The target was AUK28_04440, a bacterial protein of the UPF0102 family. Its site centered on a helical stretch bearing both hydrophobic and charged side chains, bordered by strands and loops. The binder was an antibody Fv, numbered here sequentially along each chain. All structures and changes in binding came from prediction, not measurement.

Target sequence: MTQERLSLGRLGERLAREYLQERGYRVVAENFRTRLGEIDLIARHGKTLVFVEVKTRRSHTHGHPFEAVTPRKQAQLSRVALEYMSREGGVDQLARFDVVGITVRPAETRIELVTNAFALATGR

Starting binder: VH: QVQLQQSGPDVVRPGVSVKISCKGSGYTFKNPYMHWVKQSHAKSLEWIGVINPNDGETKYNQKFKGKAAITVDKSSSTAYLELARLTSEDSAIYYCASSSSPTYLRYWGQGTSVTVSS VL: DIVLTQSPATLSVTPGDSVSLSCRASQTVGDDLHWYQQKSHESPRLLIKYYFVLLSGIPSRFSGSGSGTDFTLSINSVETEDFGMYFCQQGNDQQLTFGAGTKLELK

Computed backbone of the complex, before any changes:
């Protein structure tokens, strides 16, 4: 058993949490899971509830953009977010999705935040 | 930019208490963890405990339970460490440190020297 | 309590040398092993978090490695400003402990 080693994804989530907290986000949940899927981080930023997708990679080619969250994934994440909101504070509160991209390199780790990366899909 | 300013040095007699302040500027109380650390002779470092300034929740090193009390005043952006029933073993430099993580100490104050003199 | 053993206690070097400082934990600390520098008459300064993640503003000659119980801080081509104390620290279960430190000094 290798308890000593975080997966790259788990390290990325810790780095994202710390990065967001230094920028005024207050993290209220991590790895929120339902039958429909999982949201990596949930936070407050001012009055807005923010659902955060964390993307982590190793790259030898710097500057390549992270791929956008697909429309299918956006719909899935929106359903998970709406379930969270129904349990916490109601579905009418202000909400958005942010994306944190993390590139881990031997001498440097870069973190990029895209606020309001896509809209919460409120159903049909 | 996080900056932590601690109160000046104290020389006190055994048996009394001392209260050290740590005032943050800028973004200090956005970080959910304010830690205190003791540095005694021979440069050894001991973690005393931590407070979350937003809800006042604390956690202590068992060694310092009954010795140390950590509090905050949110209106002044100031954290406090109170040390009770001082002995010569309490003579040390005391640091506050602000962090976004409960596991490491990101931004450090300048330290406050406490000397217990009989 | 998790005990961190740092070696050597003192390391005497000439600027330009490359050095490695060891930190061994009495049990696994996962990734929660961090490194600090303390120069004379100064507060400690966080250099590396999660054993290998270099903090912004820290020179790239510093690096960290290791896993589980054995961790290393490396300085490639020591500069005169690097002399001072180096501490490792673990944060497992939010019960923080420090090593006794390694003094890096001019030979």

The starting design was the first baseline, the best design so far, against which each step was judged.

## Step 1: Serine to lysine, with three other edits

Heavy-chain N31D and S100K were combined with light-chain D31L and Y50Q. On the heavy chain, N31 had grazed target Q21 and E22, while S100 lay against E18 and E22 and made a backbone hydrogen bond to Q21. Light-chain D31 had hydrogen-bonded to the backbone of target L6, and Y50 had covered L11, R14, L15 and E18, hydrogen-bonding to the last.

Predicted binding worsened sharply, and no reliable pose emerged. Losing the broad tyrosine ring was a plausible cause, though no edit could be singled out.

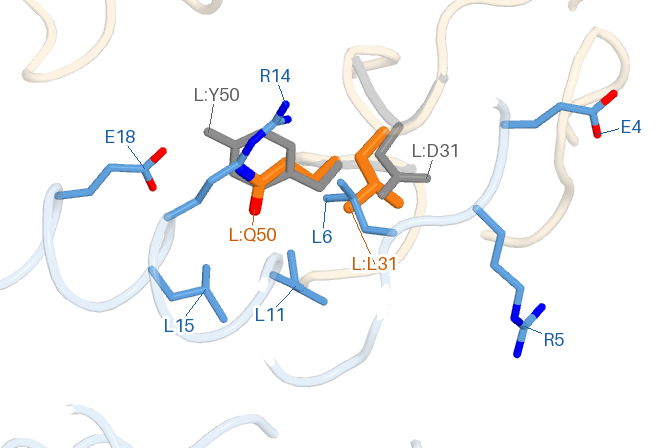
Light-chain Y50Q and D31L overlaid on the baseline pose near target L6, L11, R14, L15 and E18, with old side chains gray, new ones orange and target residues blue. Dashes in these pictures mark polar contacts in a single prediction; only those that persist from model to model count as bonds in the text.

## Step 2: Valine to phenylalanine, with three other edits

This step joined heavy-chain N31E and Y104I to light-chain G30L and V53F. Heavy-chain Y104 had rested on target E18 and hydrogen-bonded to it. The others were peripheral: heavy-chain N31 near Q21 and E22, light-chain G30 near Q3, and V53 near L15 and T109.

The target was predicted to be engaged far less well than by the baseline, and the binder could not be placed with confidence. Isoleucine lacks a hydroxyl for E18, which may have contributed.

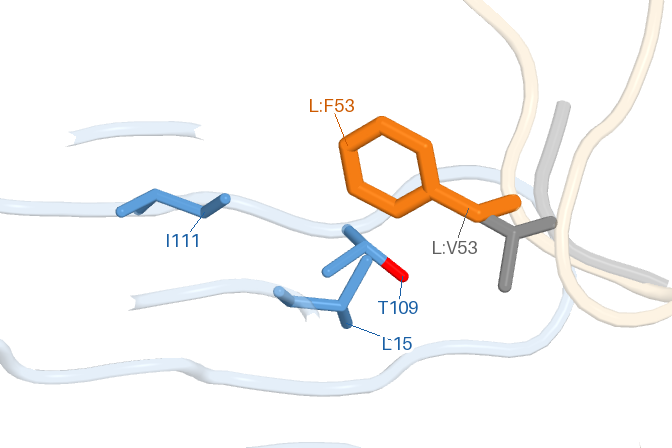
Light-chain V53F beside target L15, T109 and I111.

## Step 3: Proline to leucine, glutamine to threonine

Heavy-chain P32L was paired with light-chain Q94T. The proline had leaned on target Q21, and the glutamine had no lasting contact.

The computed interface improved, and both edits entered the baseline. Heavy-chain L32 lay against target E22, as did Y107. Neighboring N31 gained hydrogen bonds to the backbone of target Q21 and Y25, although heavy-chain S100 lost its bond to Q21. Light-chain T94 stayed clear of the target. Removing proline's constraint may have let CDR-H1 settle more closely, but the edits were never separated.

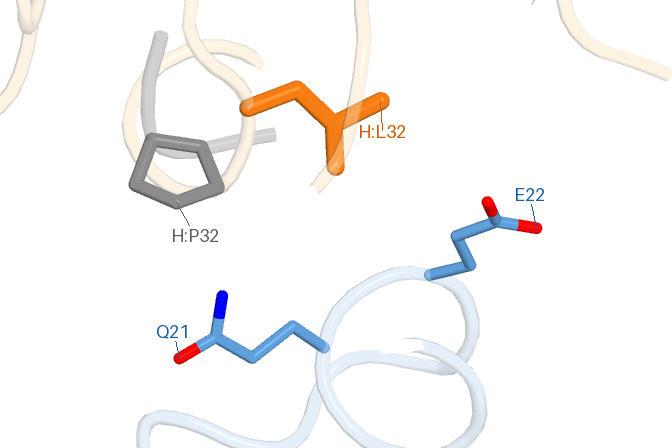
Heavy-chain P32L beside target Q21 and E22.

## Step 4: Two serines, an aspartate and a tyrosine

Heavy-chain S100N and S101T accompanied light-chain D31E and Y51F. S100 had pressed on target E18, which S101 only brushed. Light-chain D31 had rested on target L6, and Y51 had lain against R5 and hydrogen-bonded to it.

Predicted affinity fell steeply, leaving no dependable pose. Though conservative, the edits added bulk beside E18 and removed a hydroxyl near R5, and either might have mattered.

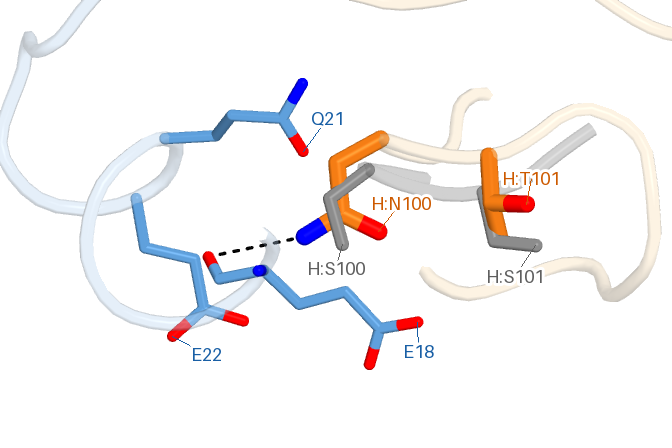
Heavy-chain S100N and S101T near target E18, Q21 and E22.

## Step 5: Four light-chain edits

The edits were G30D, D31K, Y50R and F52W. G30 had skimmed target Q3, D31 had touched L6, Y50 had spanned L11, R14, L15 and E18, and F52 had nestled against L11 and V104.

The computed verdict was much worse, with the binder's placement unresolved. Two new positive charges near target R14 could have been repelled, and the tyrosine ring was again missing.

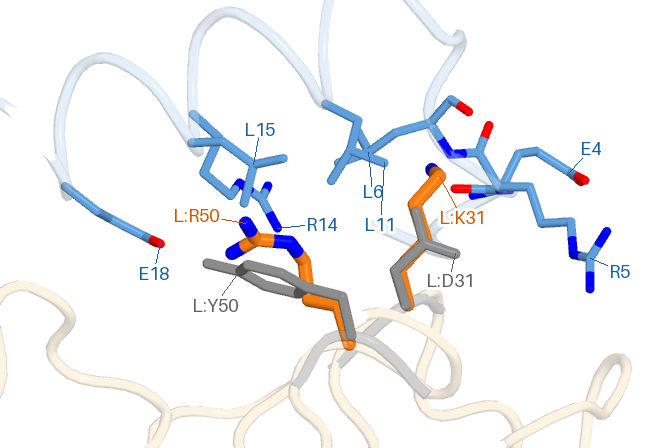
Light-chain Y50R and D31K overlaid on the baseline pose near target L6, L11, R14, L15 and E18.

## Step 6: Serine to alanine

Heavy-chain S100A removed the hydroxyl from a side chain lying against target E18.

The target was predicted to be engaged better, and the edit was carried forward. Heavy-chain A100 kept the E18 contact and made a backbone hydrogen bond to target R17, while N31 added one to Q21. A methyl group probably suited this spot because it avoided the cost of burying a hydroxyl. Lysine and asparagine had fared poorly here, though only alongside other edits.

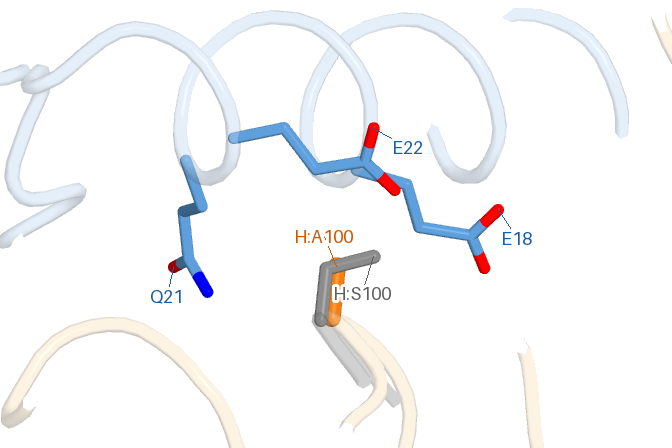
Heavy-chain S100A near target E18, Q21 and E22.

## Step 7: Larger side chains at the rim

Heavy-chain T28Y and N54L came with light-chain F52W and L54F. Heavy-chain T28 and N54 had just reached target G24 and R26, respectively. Light-chain F52 had lain on L11 and V104, and L54 had grazed A107.

The modelled interface was worse than the baseline's. Heavy-chain Y28 found no steady partner, and L54 remained marginal. Light-chain W52 kept the old contacts, F54 settled on target A107, and V53 on L15. These contacts did not explain the decline.

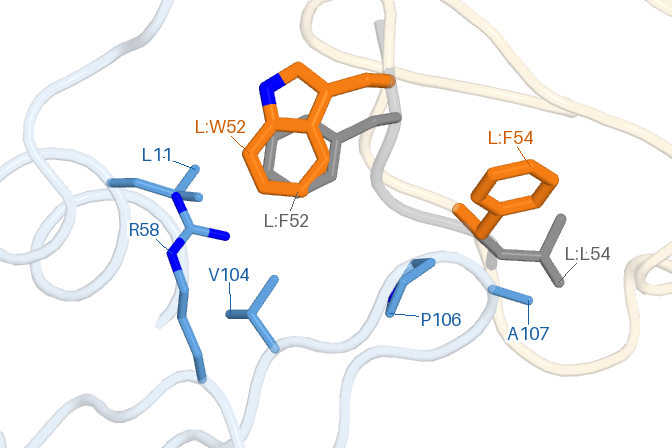
Light-chain F52W and L54F near target L11, V104 and A107.

## Step 8: Arginine to tyrosine

Heavy-chain R106Y replaced a residue that had only brushed target E22.

Predicted affinity fell. Heavy-chain Y106 lay against E22, but Y107 lost both its packing and its hydrogen bond there, and A100 lost its bond to target R17. The new ring apparently displaced a better partner, and removing a positive charge near the glutamate may have added to the cost.

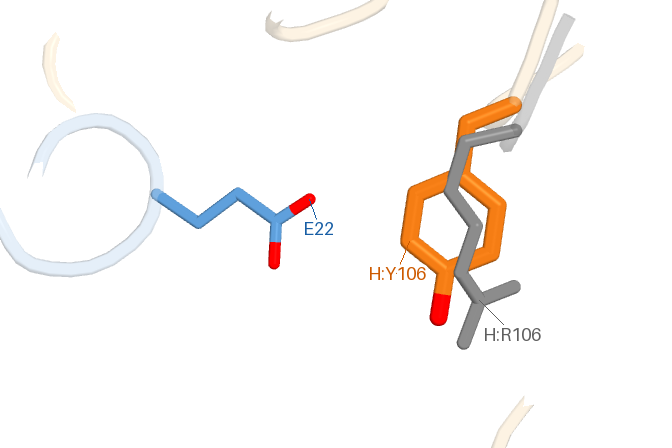
Heavy-chain R106Y beside target E22.

## Step 9: Two light-chain loops

The light-chain edits were D31E, D32E, F52P and L54M. In this baseline, D31 had formed salt bridges with target R10 and R14, and D32 had grazed R14. F52 had covered L11 and V104, and L54 had skimmed A107.

Binding was predicted to worsen. E32 gained a salt bridge to target R14, but E31 gave up both of its own and rested on L6. P52 left the hydrophobic patch and barely reached target P106, while M54 met A107 and V53 met L15. The lost pairings and proline's backbone constraint perhaps outweighed these gains.

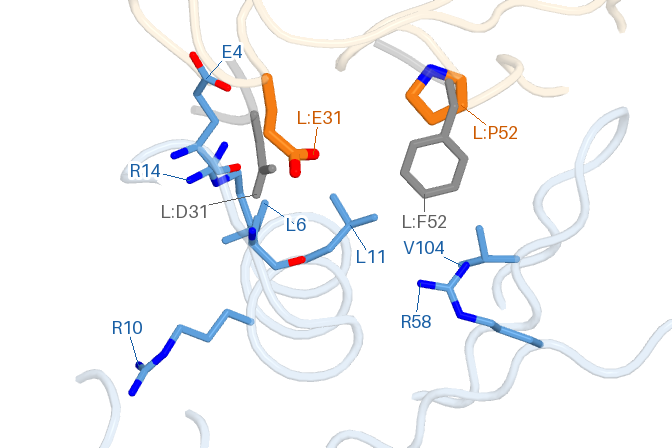
Light-chain D31E and F52P near target L6, R10, L11, R14 and V104.

## Step 10: Tyrosines out and in

Heavy-chain Y104E and R106L were combined with light-chain D32Y and Y50L. Both original tyrosines had lain against target E18 and hydrogen-bonded to it, with Y50 also covering L11, R14 and L15. R106 had grazed E22, and D32 had grazed R14.

Predicted engagement was far poorer, and no credible pose remained. The edits removed both hydroxyls that had served E18 and put a like charge in place of one, a likely source of trouble.

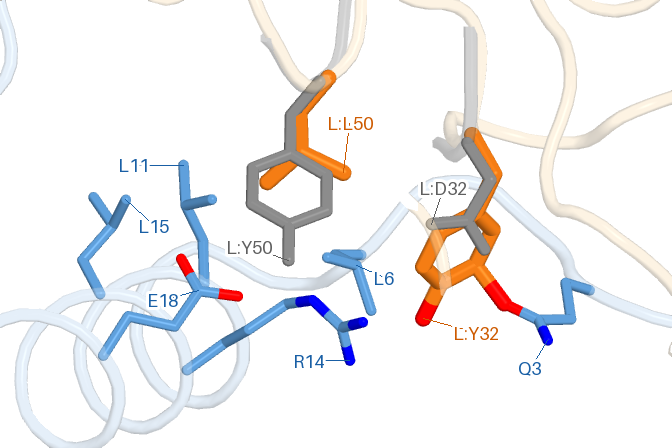
Light-chain Y50L and D32Y near target L11, R14, L15 and E18.

## Step 11: Phenylalanine to leucine

Light-chain F52L shrank the side chain resting on target L11 and V104.

The computed interface was about equal to the baseline's, and the edit was not kept. Leucine only brushed L11, suggesting that the ring's extra contact contributed little.

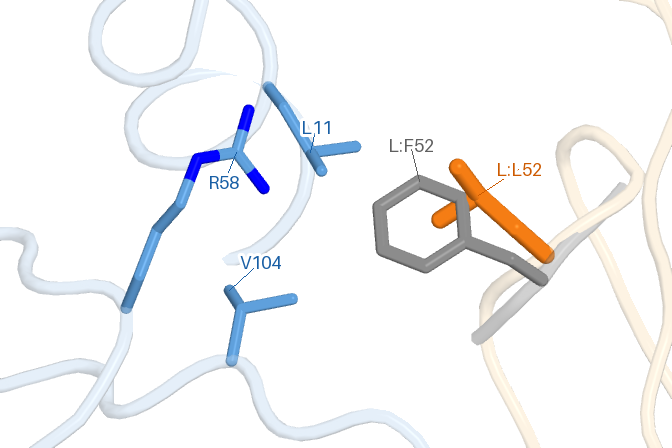
Light-chain F52L near target L11, R58 and V104.

## Step 12: Glutamate to aspartate

Heavy-chain E57D shortened a side chain that had no persistent target contact.

Predicted affinity stayed about where it was, and the baseline stood. Aspartate kept the charge and likewise found no partner, presumably leaving the interface undisturbed.

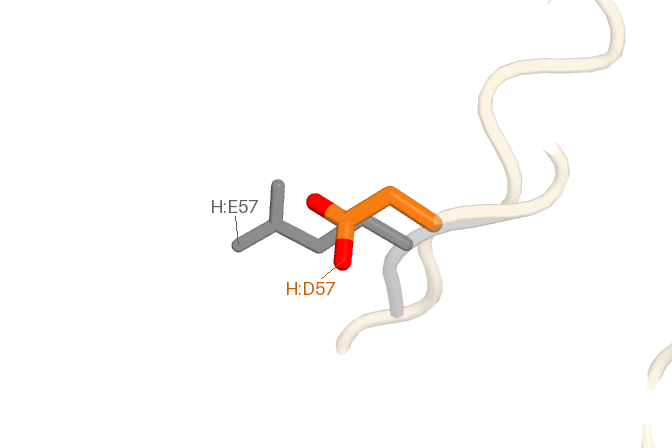
Heavy-chain E57D, with no target residue close enough to draw.

## Step 13: Charges rearranged

Heavy-chain N54D and Y104R joined light-chain D32L and F52E. N54 had skimmed target R26, and Y104 had packed against and hydrogen-bonded to E18. D32 had brushed R14, and F52 had covered L11 and V104.

The predicted verdict was far worse. Yet heavy-chain R104 formed a salt bridge with target E18, light-chain E52 formed one with R58, and light-chain K49 met L15. Heavy-chain D54 and light-chain L32 stayed marginal. The ion pairs may not have repaid the cost of stripping water from charges and losing two rings.

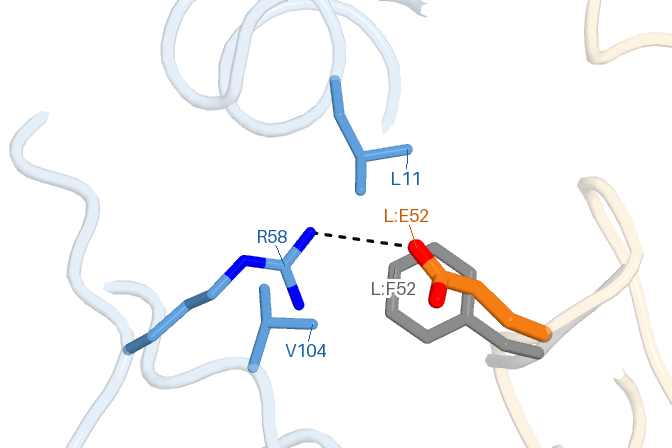
Light-chain F52E near target L11, R58 and V104.

## Step 14: Asparagine to tyrosine, with three acidic edits

Heavy-chain N54Y and E57D came with light-chain D32E and N92E. N54 had barely reached target R26, and D32 had barely reached R14. The other two had no regular contact.

The target was predicted to be engaged better, and all four edits were kept. Heavy-chain Y54 lay against R26, as aromatic rings often do with arginine, whereas leucine and aspartate had only grazed it. Heavy-chain K30 no longer sat near that like charge, although this had also happened in step 7. The acidic residues added no contacts, and E57D alone had been neutral, so the tyrosine was a plausible but unproven cause.

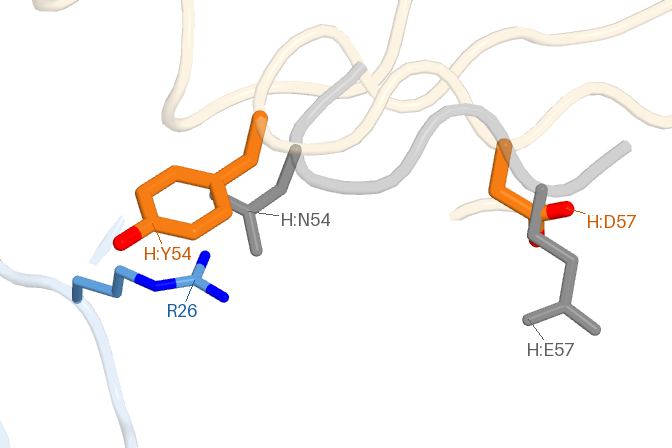
Heavy-chain N54Y and E57D, with target R26.

## The resulting design

The best design carried heavy-chain P32L, N54Y, E57D and S100A, and light-chain D32E, N92E and Q94T. It was predicted to bind far better than the start, with a confidently modelled interface.

Final binder: VH: QVQLQQSGPDVVRPGVSVKISCKGSGYTFKNLYMHWVKQSHAKSLEWIGVINPYDGDTKYNQKFKGKAAITVDKSSSTAYLELARLTSEDSAIYYCASSASPTYLRYWGQGTSVTVSS VL: DIVLTQSPATLSVTPGDSVSLSCRASQTVGDELHWYQQKSHESPRLLIKYYFVLLSGIPSRFSGSGSGTDFTLSINSVETEDFGMYFCQQGEDTQLTFGAGTKLELK

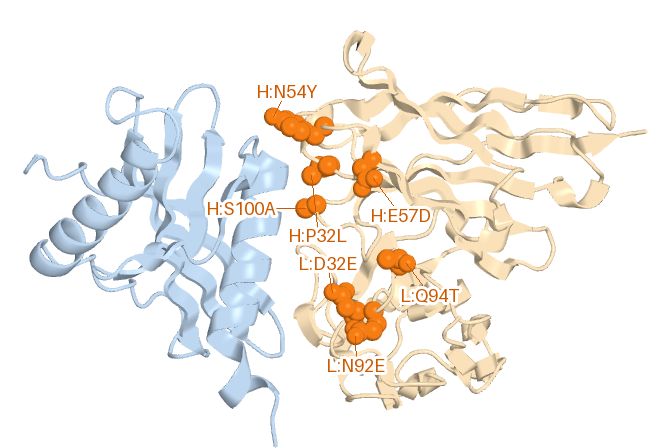
The final complex, with the target pale blue, the binder pale orange and side chains that differ from the start as orange spheres.

The predictions favored surrounding target E18 with hydrogen-bonding tyrosines at heavy-chain 104 and light-chain 50, a lysine at light-chain 49 and a small alanine at heavy-chain 100. Target E22 was best served by heavy-chain Y107 and L32, with R106 retained. Heavy-chain N31 held the target backbone at Q21 and Y25, and a ring at heavy-chain 54 appeared to suit R26. Light-chain 52 accepted either phenylalanine or leucine near target L11.

The predictions argued against a tyrosine at heavy-chain 106 and against trading aromatic packing for salt bridges. Every variant that replaced light-chain Y50 or heavy-chain Y104 fared far worse, although each also carried other edits.